Our starting design is an antibody Fv that sits against a helical face of its target, the cytotoxic translational repressor of a toxin-antitoxin stability system from Desulfitobacteriaceae.

The target sequence: MNIVITTRAKKDLEKLDKATRNRVYLALEHFVAGQRVDIKKLRGSENYRIRVGECRVIIDISKQTVTVYTFRVLHSKEAYDK

The starting Fv: VH: QVQLQESGAEVMKPGASVKISCKATGYTFTGYFMEWMKQRPGGGLEYIGEIYISLGFTYYNEKFKGKATFTADTSSNTAYMQLSSLTSEDSAVYYCARGDFAPDYWGQGTTLTVSS VL: DIELTQSPATLSVTPGDSVSLSCRASQSVNNQLHWYQQKSHEPPRLLIKYVSQLESGIPSRFSGSGSGTDFTLSINSVETEDFGMYFCGQDGGSSLTFGGGTKLEIK

Co-folded model of the target and the binder:
């Protein structure tokens, strides 16, 4: 399984605090290794989110590729309502 | 025993580039970050950035973008930092450290002298 | 970047004295505050992580406290091997930053 990080996601990573950025990378690696992570499909979307503390990692899953679109701090209600 | 062995001291001319190595032993290299720091004469510590070894993802402190480049070779358990376009301001001791979020185990340091 | 200000710059003590070293952050670091020791001609050594968590192998005479922006490293009964530089570091911001250090020296 391959991880691709978009230009937008790279910019979002640079804005995260270091500890959260580190946790996000570990969560992405855990996910592609088949380990359990806090993942849900977003309502009204083909995308998923992985929750890492208060950060939400917005991804697409296509075959053997995980594409990371953005990293956001979102309320749970906001994530589901979109 | 976690150990990080850095390459030896370097004396370089302005405008050159240097590549510092950091060989890891005693732990799973791909399970951690490698952090890089600069220590100037007088003792100040400055963060350069990090690489997540398993995925090769990097973060650079804004001050070091374009100056430092991180790579890693998982077959040799070695991380690298290249410093380009050297000036006298780059003269310092450079440390690698294992990132378990915070830097925990540090290498012995590489002294870089840029002169003449 | 979050600025860390350490005080005093130099602390001269006799072995057996108890001391406290201060680290103040320019904004909250959410307890992402760590302490390092650097003895002469050695690399830094992690003493304490997350304000108060003593690293394995570090003597119990070292302790950390504080919250928010004000943090303290305490050494109960300084021993001769404790002389050197002490740095605080934080990873509560996007970049790791370090304080300027406190030199602990023999009086």
């Amino acid at each position: 399984m391959n991880i691709v990080i978009t230009t937008r996601a790279k910019k979002d990573l640079e804005k995260l605090d270091k500890a959260t950025r580190n946790r996000v990378y570990l969560a992405l690696e855990h996910f592609v290794a088949g380990q359990r992570v806090d993942i849900k499909k977003l309502r009204g979307s083909e995308n998923y989110r992985i929750r890492v503390g208060e950060c939400r990692v917005i991804i697409d899953i296509s075959k053997q590729t995980v594409t990371v679109y953005t990293f956001r701090v979102l309320h749970s209600k906001e994530a589901y309502d979109k | 025993q976690v150990q990080l062995q850095e390459s030896g001291a370097e004396v370089m001319k302005p405008g050159a580039s240097v590549k510092i190595s950091c060989k890891a032993t005693g732990y799973t290299f791909t399970g951690y970050f490698m952090e890089w720091m600069k220590q100037r004469p007088g003792g100040g510590l400055e963060y350069i950035g990090e690489i997540y070894i398993s995925l090769g993802f990097t973060y650079y402190n804004e001050k070091f973008k374009g100056k430092a480049t991180f790579t890693a070779d998982t077959s040799s358990n070695t991380a690298y930092m290249q410093l380009s376009s050297l000036t006298s301001e780059d003269s310092a001791v450079y440390y690698c450290a294992r990132g378990d979020f915070a830097p925990d185990y540090w290498g012995q340091g590489t002294t870089l002298t840029v002169s003449s | 970047d979050i600025e860390l200000t350490q005080s005093p710059a130099t602390l001269s003590v006799t072995p057996g004295d108890s001391v406290s070293l201060s680290c103040r952050a320019s904004q909250s670091v959410n307890n992402q505050l760590h302490w390092y020791q650097q003895k002469s001609h050695e690399p830094p050594r992690l003493l304490i992580k997350y304000v108060s968590q003593l690293e394995s192998g570090i003597p119990s005479r070292f302790s950390g406290s504080g919250s928010g922006t004000d943090f303290t490293l305490s050494i109960n009964s300084v021993e001769t091997e404790d002389f050197g530089m002490y740095f605080c570091g934080q990873d509560g911001g996007s970049s790791l930053t370090f304080g300027g250090g406190t030199k602990l020296e023999i009086k």

Predicted structures and predicted interface quality underlie every verdict on binding here; nothing is measured. Numbering runs sequentially along each chain, with no antibody scheme. HC and LC mark heavy- and light-chain residues, and unmarked residues belong to the target.

Lys18 forms salt bridges with HC Glu35 and HC Glu50, flanked by HC Tyr47 and LC Leu96. CDR-H2 stretches from Glu14 across Tyr25 to the strand bearing Ile3 and Ile5, while HC Phe33 and HC Phe101 cover Asn22 and Leu26. This design is our baseline until a variant beats it.

We begin with HC F57Y in CDR-H2, where the phenylalanine rests against Ile3, Ile5 and Tyr25. Predicted binding is essentially unchanged, so the baseline stays. The tyrosine hydrogen-bonds to the Ile5 backbone and reaches Lys10 but leaves Ile3, apparently an even trade.

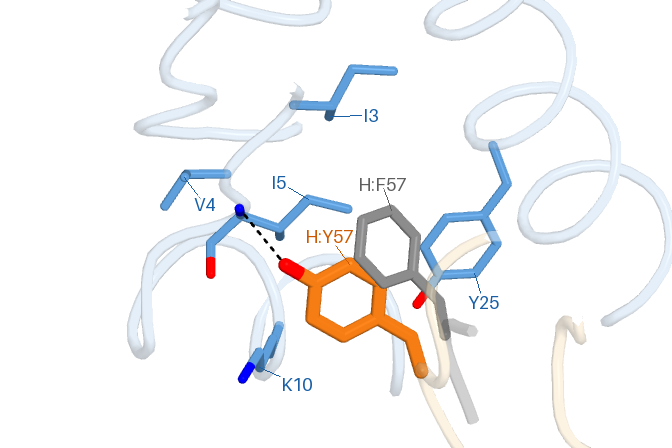
HC F57Y near Ile3, Ile5, Lys10 and Tyr25, with the old side chain gray, the new one orange and target residues blue. Only one of the repeated predictions is pictured each time, with dashes for its possible hydrogen bonds; the discussion ignores those that don't recur across predictions.

Next comes HC Y52W+T58R+Y59K, in the same loop. HC Tyr52 lies against Tyr25 and Leu26 and hydrogen-bonds to Glu29, HC Thr58 grazes Tyr25, and HC Tyr59 meets Glu14 and Arg21. The variant underperforms badly in silico. The pose shifts, the tryptophan turns toward Ile5 and Leu13, and the arginine finds no steady partner. The lysine sits near Arg21, where repulsion may contribute.

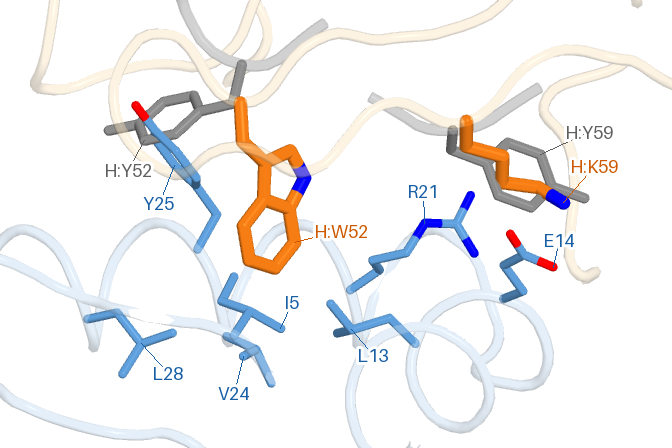
HC Y52W+Y59K amid Ile5, Leu13, Glu14, Arg21 and Tyr25.

Now take HC P103V with LC Q32R+S94A. The CDR-H3 proline has no steady target contact, the CDR-L1 glutamine brushes Ala19, and the CDR-L3 serine's backbone bonds to Arg21. This combination is predicted to weaken binding. The arginine leans on Ala19 and the backbone bond survives, but HC Tyr47 leaves Lys18 and HC Glu50 loses its bond to Asn22. We cannot single out a cause.

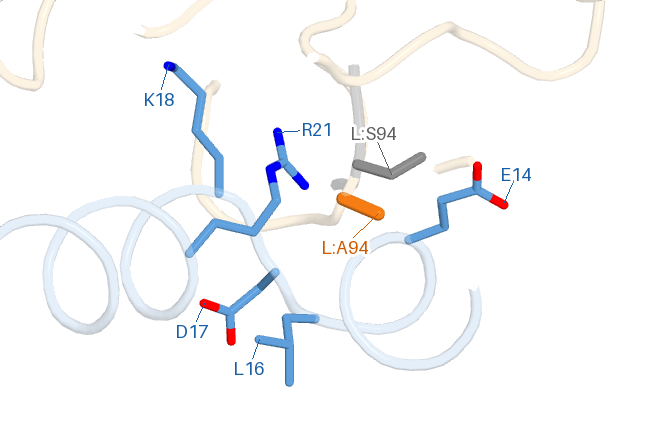
LC S94A near Glu14, Lys18 and Arg21.

HC L55H with LC S94Q changes a CDR-H2 leucine touching Ile3 and that same serine. The pair is predicted to improve binding and becomes the baseline. The histidine keeps Ile3 and takes over the Glu29 hydrogen bond from HC Tyr52, while the glutamine reaches the backbone of Glu14 and Lys15. Either polar side chain could be responsible.

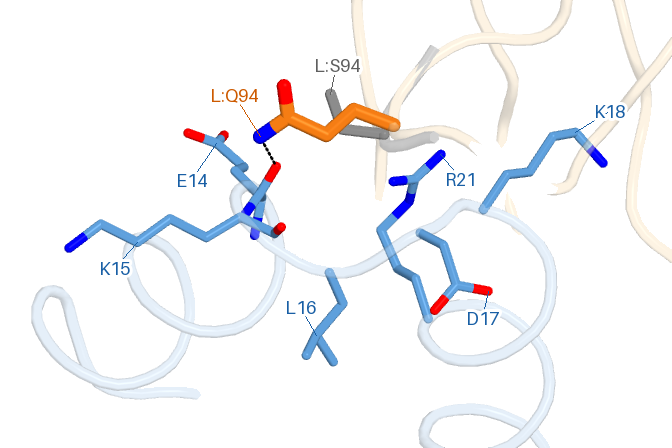
LC S94Q beside Glu14, Lys15 and Arg21.

HC F57L takes away the ring lying against Ile3, Ile5 and Tyr25. It is predicted to impair binding. Leucine holds the latter two but misses Ile3, and the Glu29 bond reverts to HC Tyr52. Since tyrosine also gives up Ile3 and is tolerated, a broad aromatic face may matter more than that particular contact.

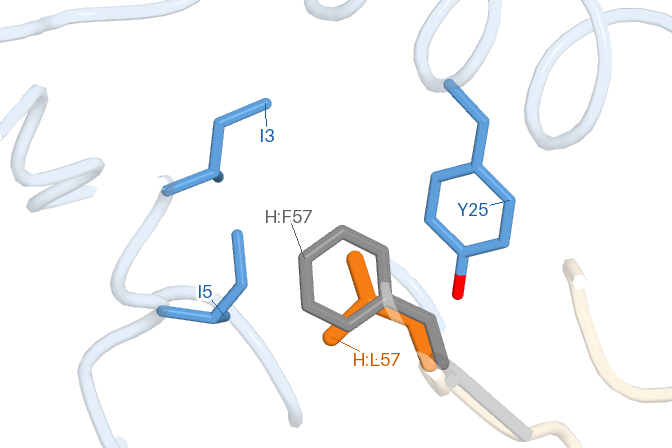
HC F57L facing Ile3, Ile5 and Tyr25.

In HC H55L+F101L, we replace the histidine touching Ile3 and Glu29, and the CDR-H3 phenylalanine spanning Ala19, Asn22, Arg23 and Leu26. In silico, this underperforms the baseline. HC Leu55 cannot hydrogen-bond to Glu29, and HC Leu101 keeps only Arg23 and a backbone bond to Lys18. Both losses plausibly count in this pose.

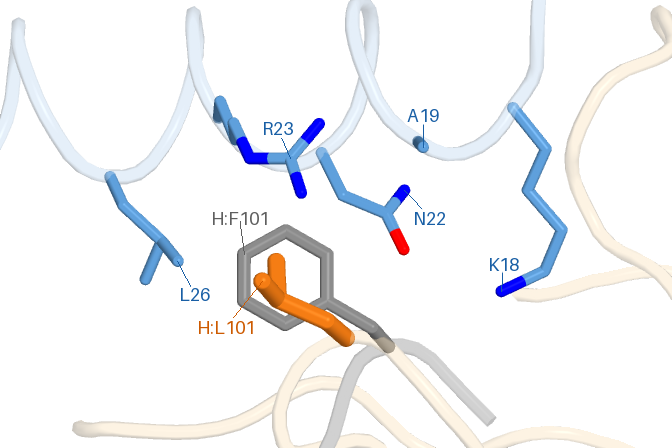
HC F101L alongside Ala19, Asn22, Arg23 and Leu26.

HC F57L+Y59W alters both the ring at Ile3, Ile5 and Tyr25 and the ring at Glu14 and Arg21. Binding is predicted to weaken. Tryptophan keeps the tyrosine's partners, but HC Glu50 loses its bonds to Lys18 and Asn22. The leucine is unfavorable alone, so the tryptophan's own effect remains unclear.

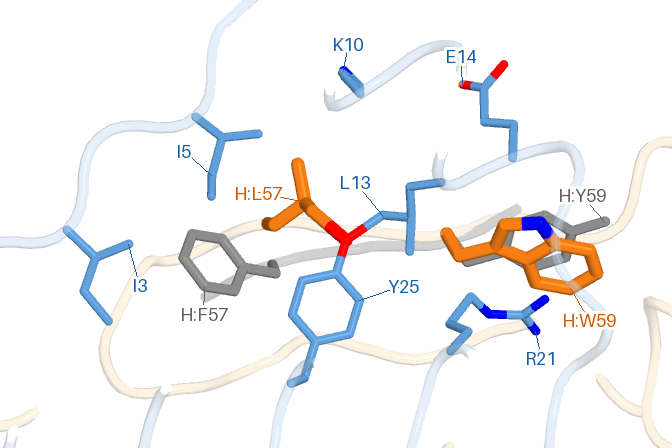
HC F57L+Y59W with Ile3, Ile5, Glu14, Arg21 and Tyr25.

Consider HC E35D, which shortens the CDR-H1 acid paired with Lys18. This replacement is predicted to impair binding. The salt bridge persists, so the contacts offer no explanation; perhaps the shorter side chain makes it with poorer geometry.

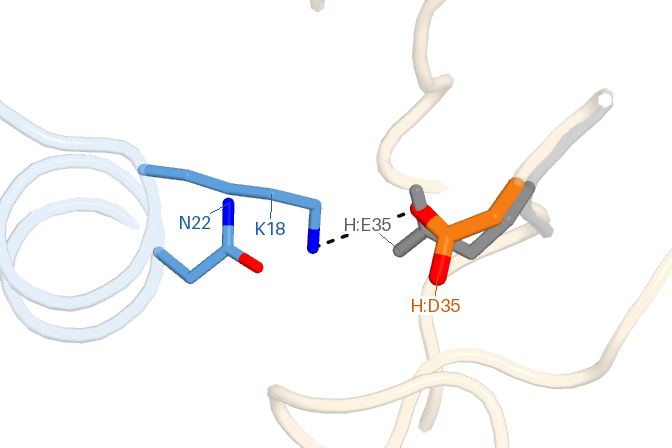
HC E35D near Lys18 and Asn22.

HC E35P replaces that same partner of Lys18 with proline. It is predicted to weaken binding severely, and the complex can no longer be modelled with confidence. Proline removes both the charge and a backbone hydrogen-bond donor, so it may disturb the antibody's fold as well.

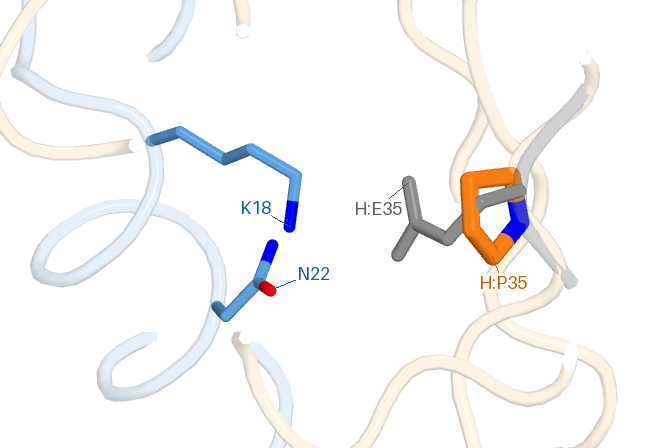
HC E35P laid onto the baseline pose, near Lys18 and Asn22.

We turn to HC H55D with LC G93I. The histidine touches Ile3 and Glu29, and the CDR-L3 glycine makes a backbone-to-backbone bond with Lys18. This variant underperforms in silico. The aspartate bonds to Tyr25 instead, and the isoleucine merely skims Asp17, with the Lys18 bond gone. An acid may be unwelcome near Glu29, or the light-chain loop may need glycine's flexibility.

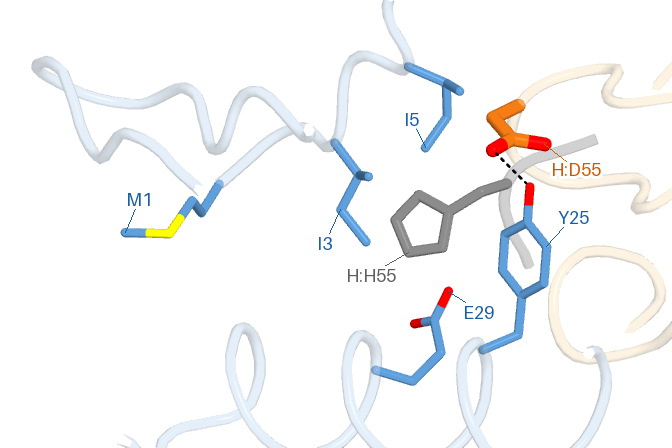
HC H55D near Ile3, Tyr25 and Glu29.

HC F57P with LC D91Y replaces the ring over Ile3, Ile5 and Tyr25, and a CDR-L3 aspartate that adjoins Lys18 and bonds to the Ala19 backbone. Together they are predicted to impair binding sharply. No reliable placement emerges. Proline could distort CDR-H2, and tyrosine could crowd Lys18.

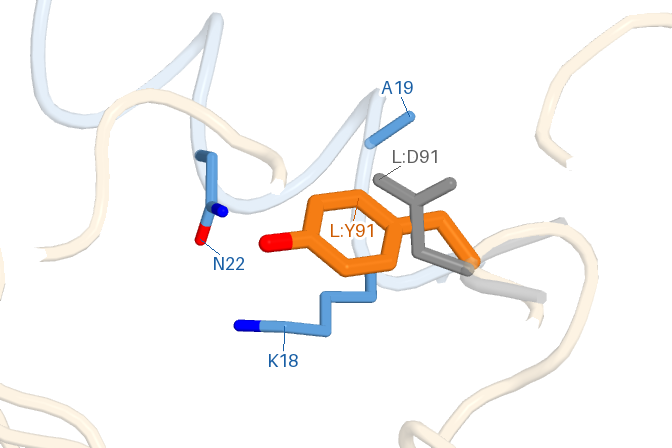
LC D91Y beside Lys18, Ala19 and Asn22.

With HC T58V+Y59R, we change a threonine in glancing contact with Lys10 and Tyr25, and the tyrosine against Glu14 and Arg21. The variant underperforms by a wide margin in silico. Its binding mode is uncertain. As with lysine earlier, a positive charge near Arg21 is a suspect, though neither is tested alone.

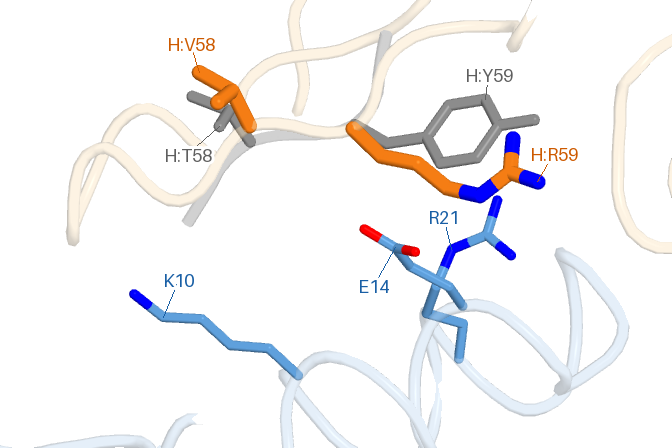
HC T58V+Y59R near Lys10, Glu14 and Arg21.

HC F101L now comes with LC Q32N+Q94S. The phenylalanine covers Ala19, Asn22, Arg23 and Leu26, LC Gln32 brushes Ala19, and LC Gln94 bonds to the Glu14 and Lys15 backbone. These replacements are predicted to weaken binding greatly. The leucine's packing shrinks to Arg23, the serine drops both of those bonds, and the asparagine stays peripheral. Nothing appears to compensate.

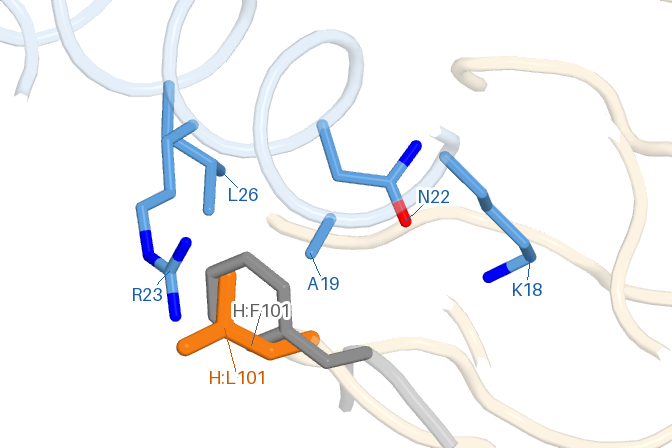
HC F101L with Lys18, Ala19, Asn22, Arg23 and Leu26.

HC F57G with LC D91H+L96V removes the ring at Ile3, Ile5 and Tyr25 and changes two CDR-L3 residues bordering Lys18. The set is predicted to impair binding substantially. Both new light-chain residues still touch Lys18, although HC Tyr47 lets go of it. Glycine hardly reaches Tyr25, so lost hydrophobic coverage probably contributes.

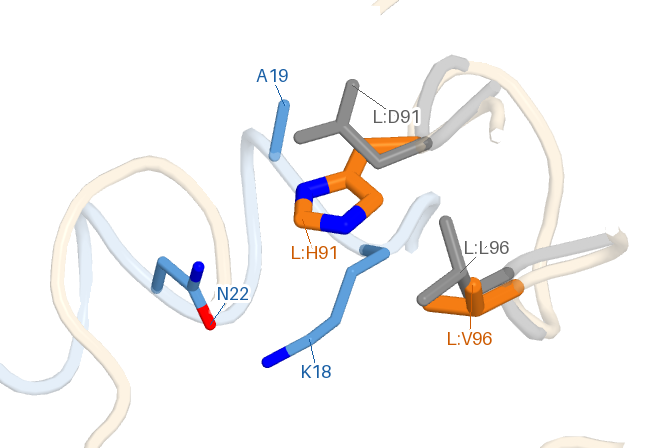
LC D91H+L96V around Lys18, Ala19 and Asn22.

Then there is HC F33M+Y52H with LC G93D. The CDR-H1 phenylalanine covers Asn22, Tyr25 and Leu26, the tyrosine meets Tyr25, Leu26 and Glu29, and the glycine bonds to the Lys18 backbone. In silico, it underperforms heavily. Without a trustworthy model of the complex, we cannot separate changes over the helix from changes beside Lys18.

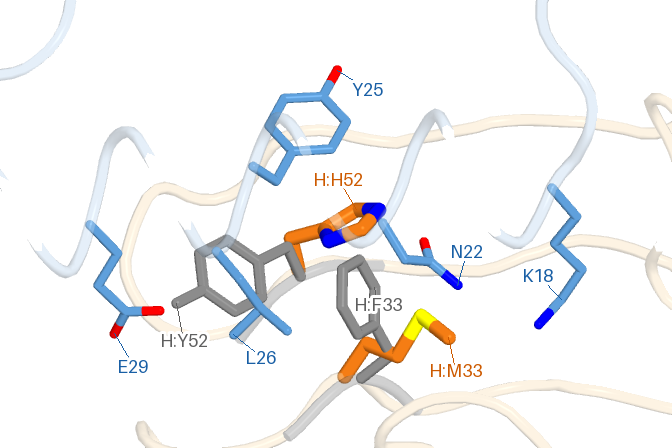
HC F33M+Y52H near Asn22, Tyr25, Leu26 and Glu29.

HC F33T+F101L with LC Q94S shrinks both rings over Asn22 and Leu26, along with the glutamine bonded to Glu14 and Lys15. This is predicted to strengthen binding, and it becomes the baseline. The pose shifts: HC Thr33 touches Tyr25, HC Leu101 holds Arg23 and Leu26, and LC Ser94 keeps the backbone bond to Arg21. HC Tyr52 gains a hydrogen bond to Arg21, and the HC Thr30 backbone gains one to Tyr25, while HC His55 releases Glu29.

Notice that HC F101L and LC Q94S fare poorly alongside LC Q32N. The smaller threonine may let the helix reseat so that they fit, although it is never tested alone.

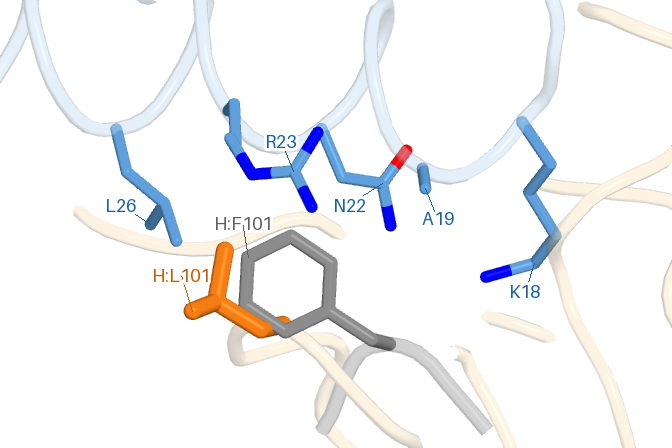
HC F101L against the helix carrying Asn22, Arg23 and Leu26.

HC H55L replaces a histidine that now lies among Ile3, Ile5 and Tyr25. It outperforms in silico and is carried forward. Leucine keeps all three contacts, and HC Ser54 gains a hydrogen bond to Tyr25, though HC Phe57 leaves Ile5. With no Glu29 bond left to sacrifice, a nonpolar side chain probably suits this hydrophobic patch better.

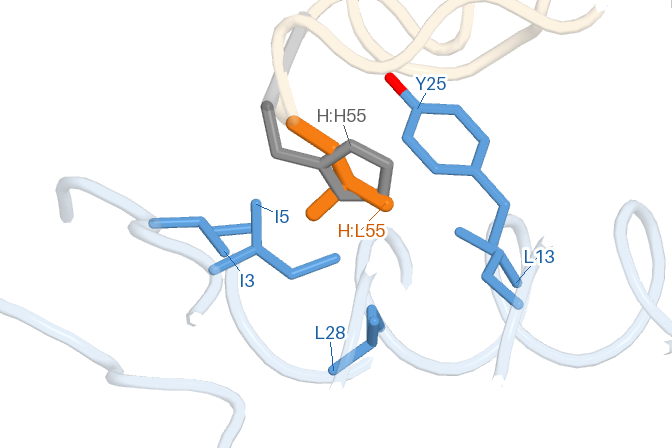
HC H55L among Ile3, Ile5 and Tyr25.

HC G31L+E35G changes a CDR-H1 glycine that skims Tyr25, Leu26 and Glu29, and the glutamate paired with Lys18. The pair is predicted to weaken binding markedly. Leucine reaches His30, but the salt bridge disappears, as does the bond from HC Thr30 to Tyr25. Losing the acid is a likely contributor, given the other replacements there.

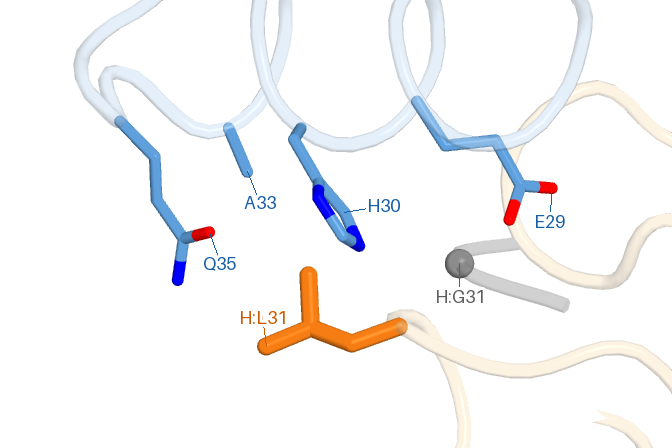
HC G31L near Glu29 and His30.

The best design overall is therefore the baseline obtained with HC H55L: VH: QVQLQESGAEVMKPGASVKISCKATGYTFTGYTMEWMKQRPGGGLEYIGEIYISLGFTYYNEKFKGKATFTADTSSNTAYMQLSSLTSEDSAVYYCARGDLAPDYWGQGTTLTVSS VL: DIELTQSPATLSVTPGDSVSLSCRASQSVNNQLHWYQQKSHEPPRLLIKYVSQLESGIPSRFSGSGSGTDFTLSINSVETEDFGMYFCGQDGGSSLTFGGGTKLEIK

It far outperforms the starting design in silico, with a confidently modelled interface. Because HC Leu55 and LC Ser94 are both restored, the net change is just HC F33T+F101L.

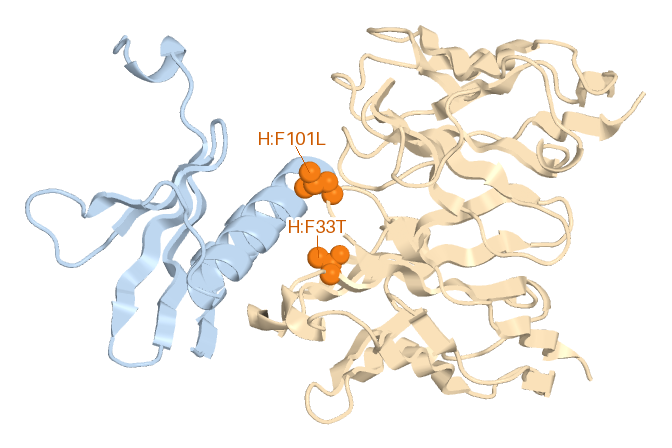
The final complex, with the target pale blue, the binder pale orange and side chains that differ from the start as orange spheres.

So what does this target want? The predictions favor enclosing Lys18 with HC Glu35 and HC Glu50, supported by HC Tyr47 and a CDR-L3 that retains LC Asp91, LC Gly93 and LC Leu96. They favor aromatics along CDR-H2: HC Tyr52 at Arg21, Asn22 and Tyr25, HC Phe57 ending up at Lys10, Leu13 and Glu14, and HC Tyr59 at Glu14 and Arg21. Over the helix they favor the smaller HC Thr33 and HC Leu101 together, and in that pose, hydrophobic HC Leu55 against Ile3, Ile5 and Tyr25.

They argue against shortening or removing HC Glu35 and against losing the ring of HC Phe57. More tentatively, they discourage a positive charge in place of HC Tyr59, larger residues in place of LC Gly93, and shrinking HC Phe101 while HC Phe33 remains.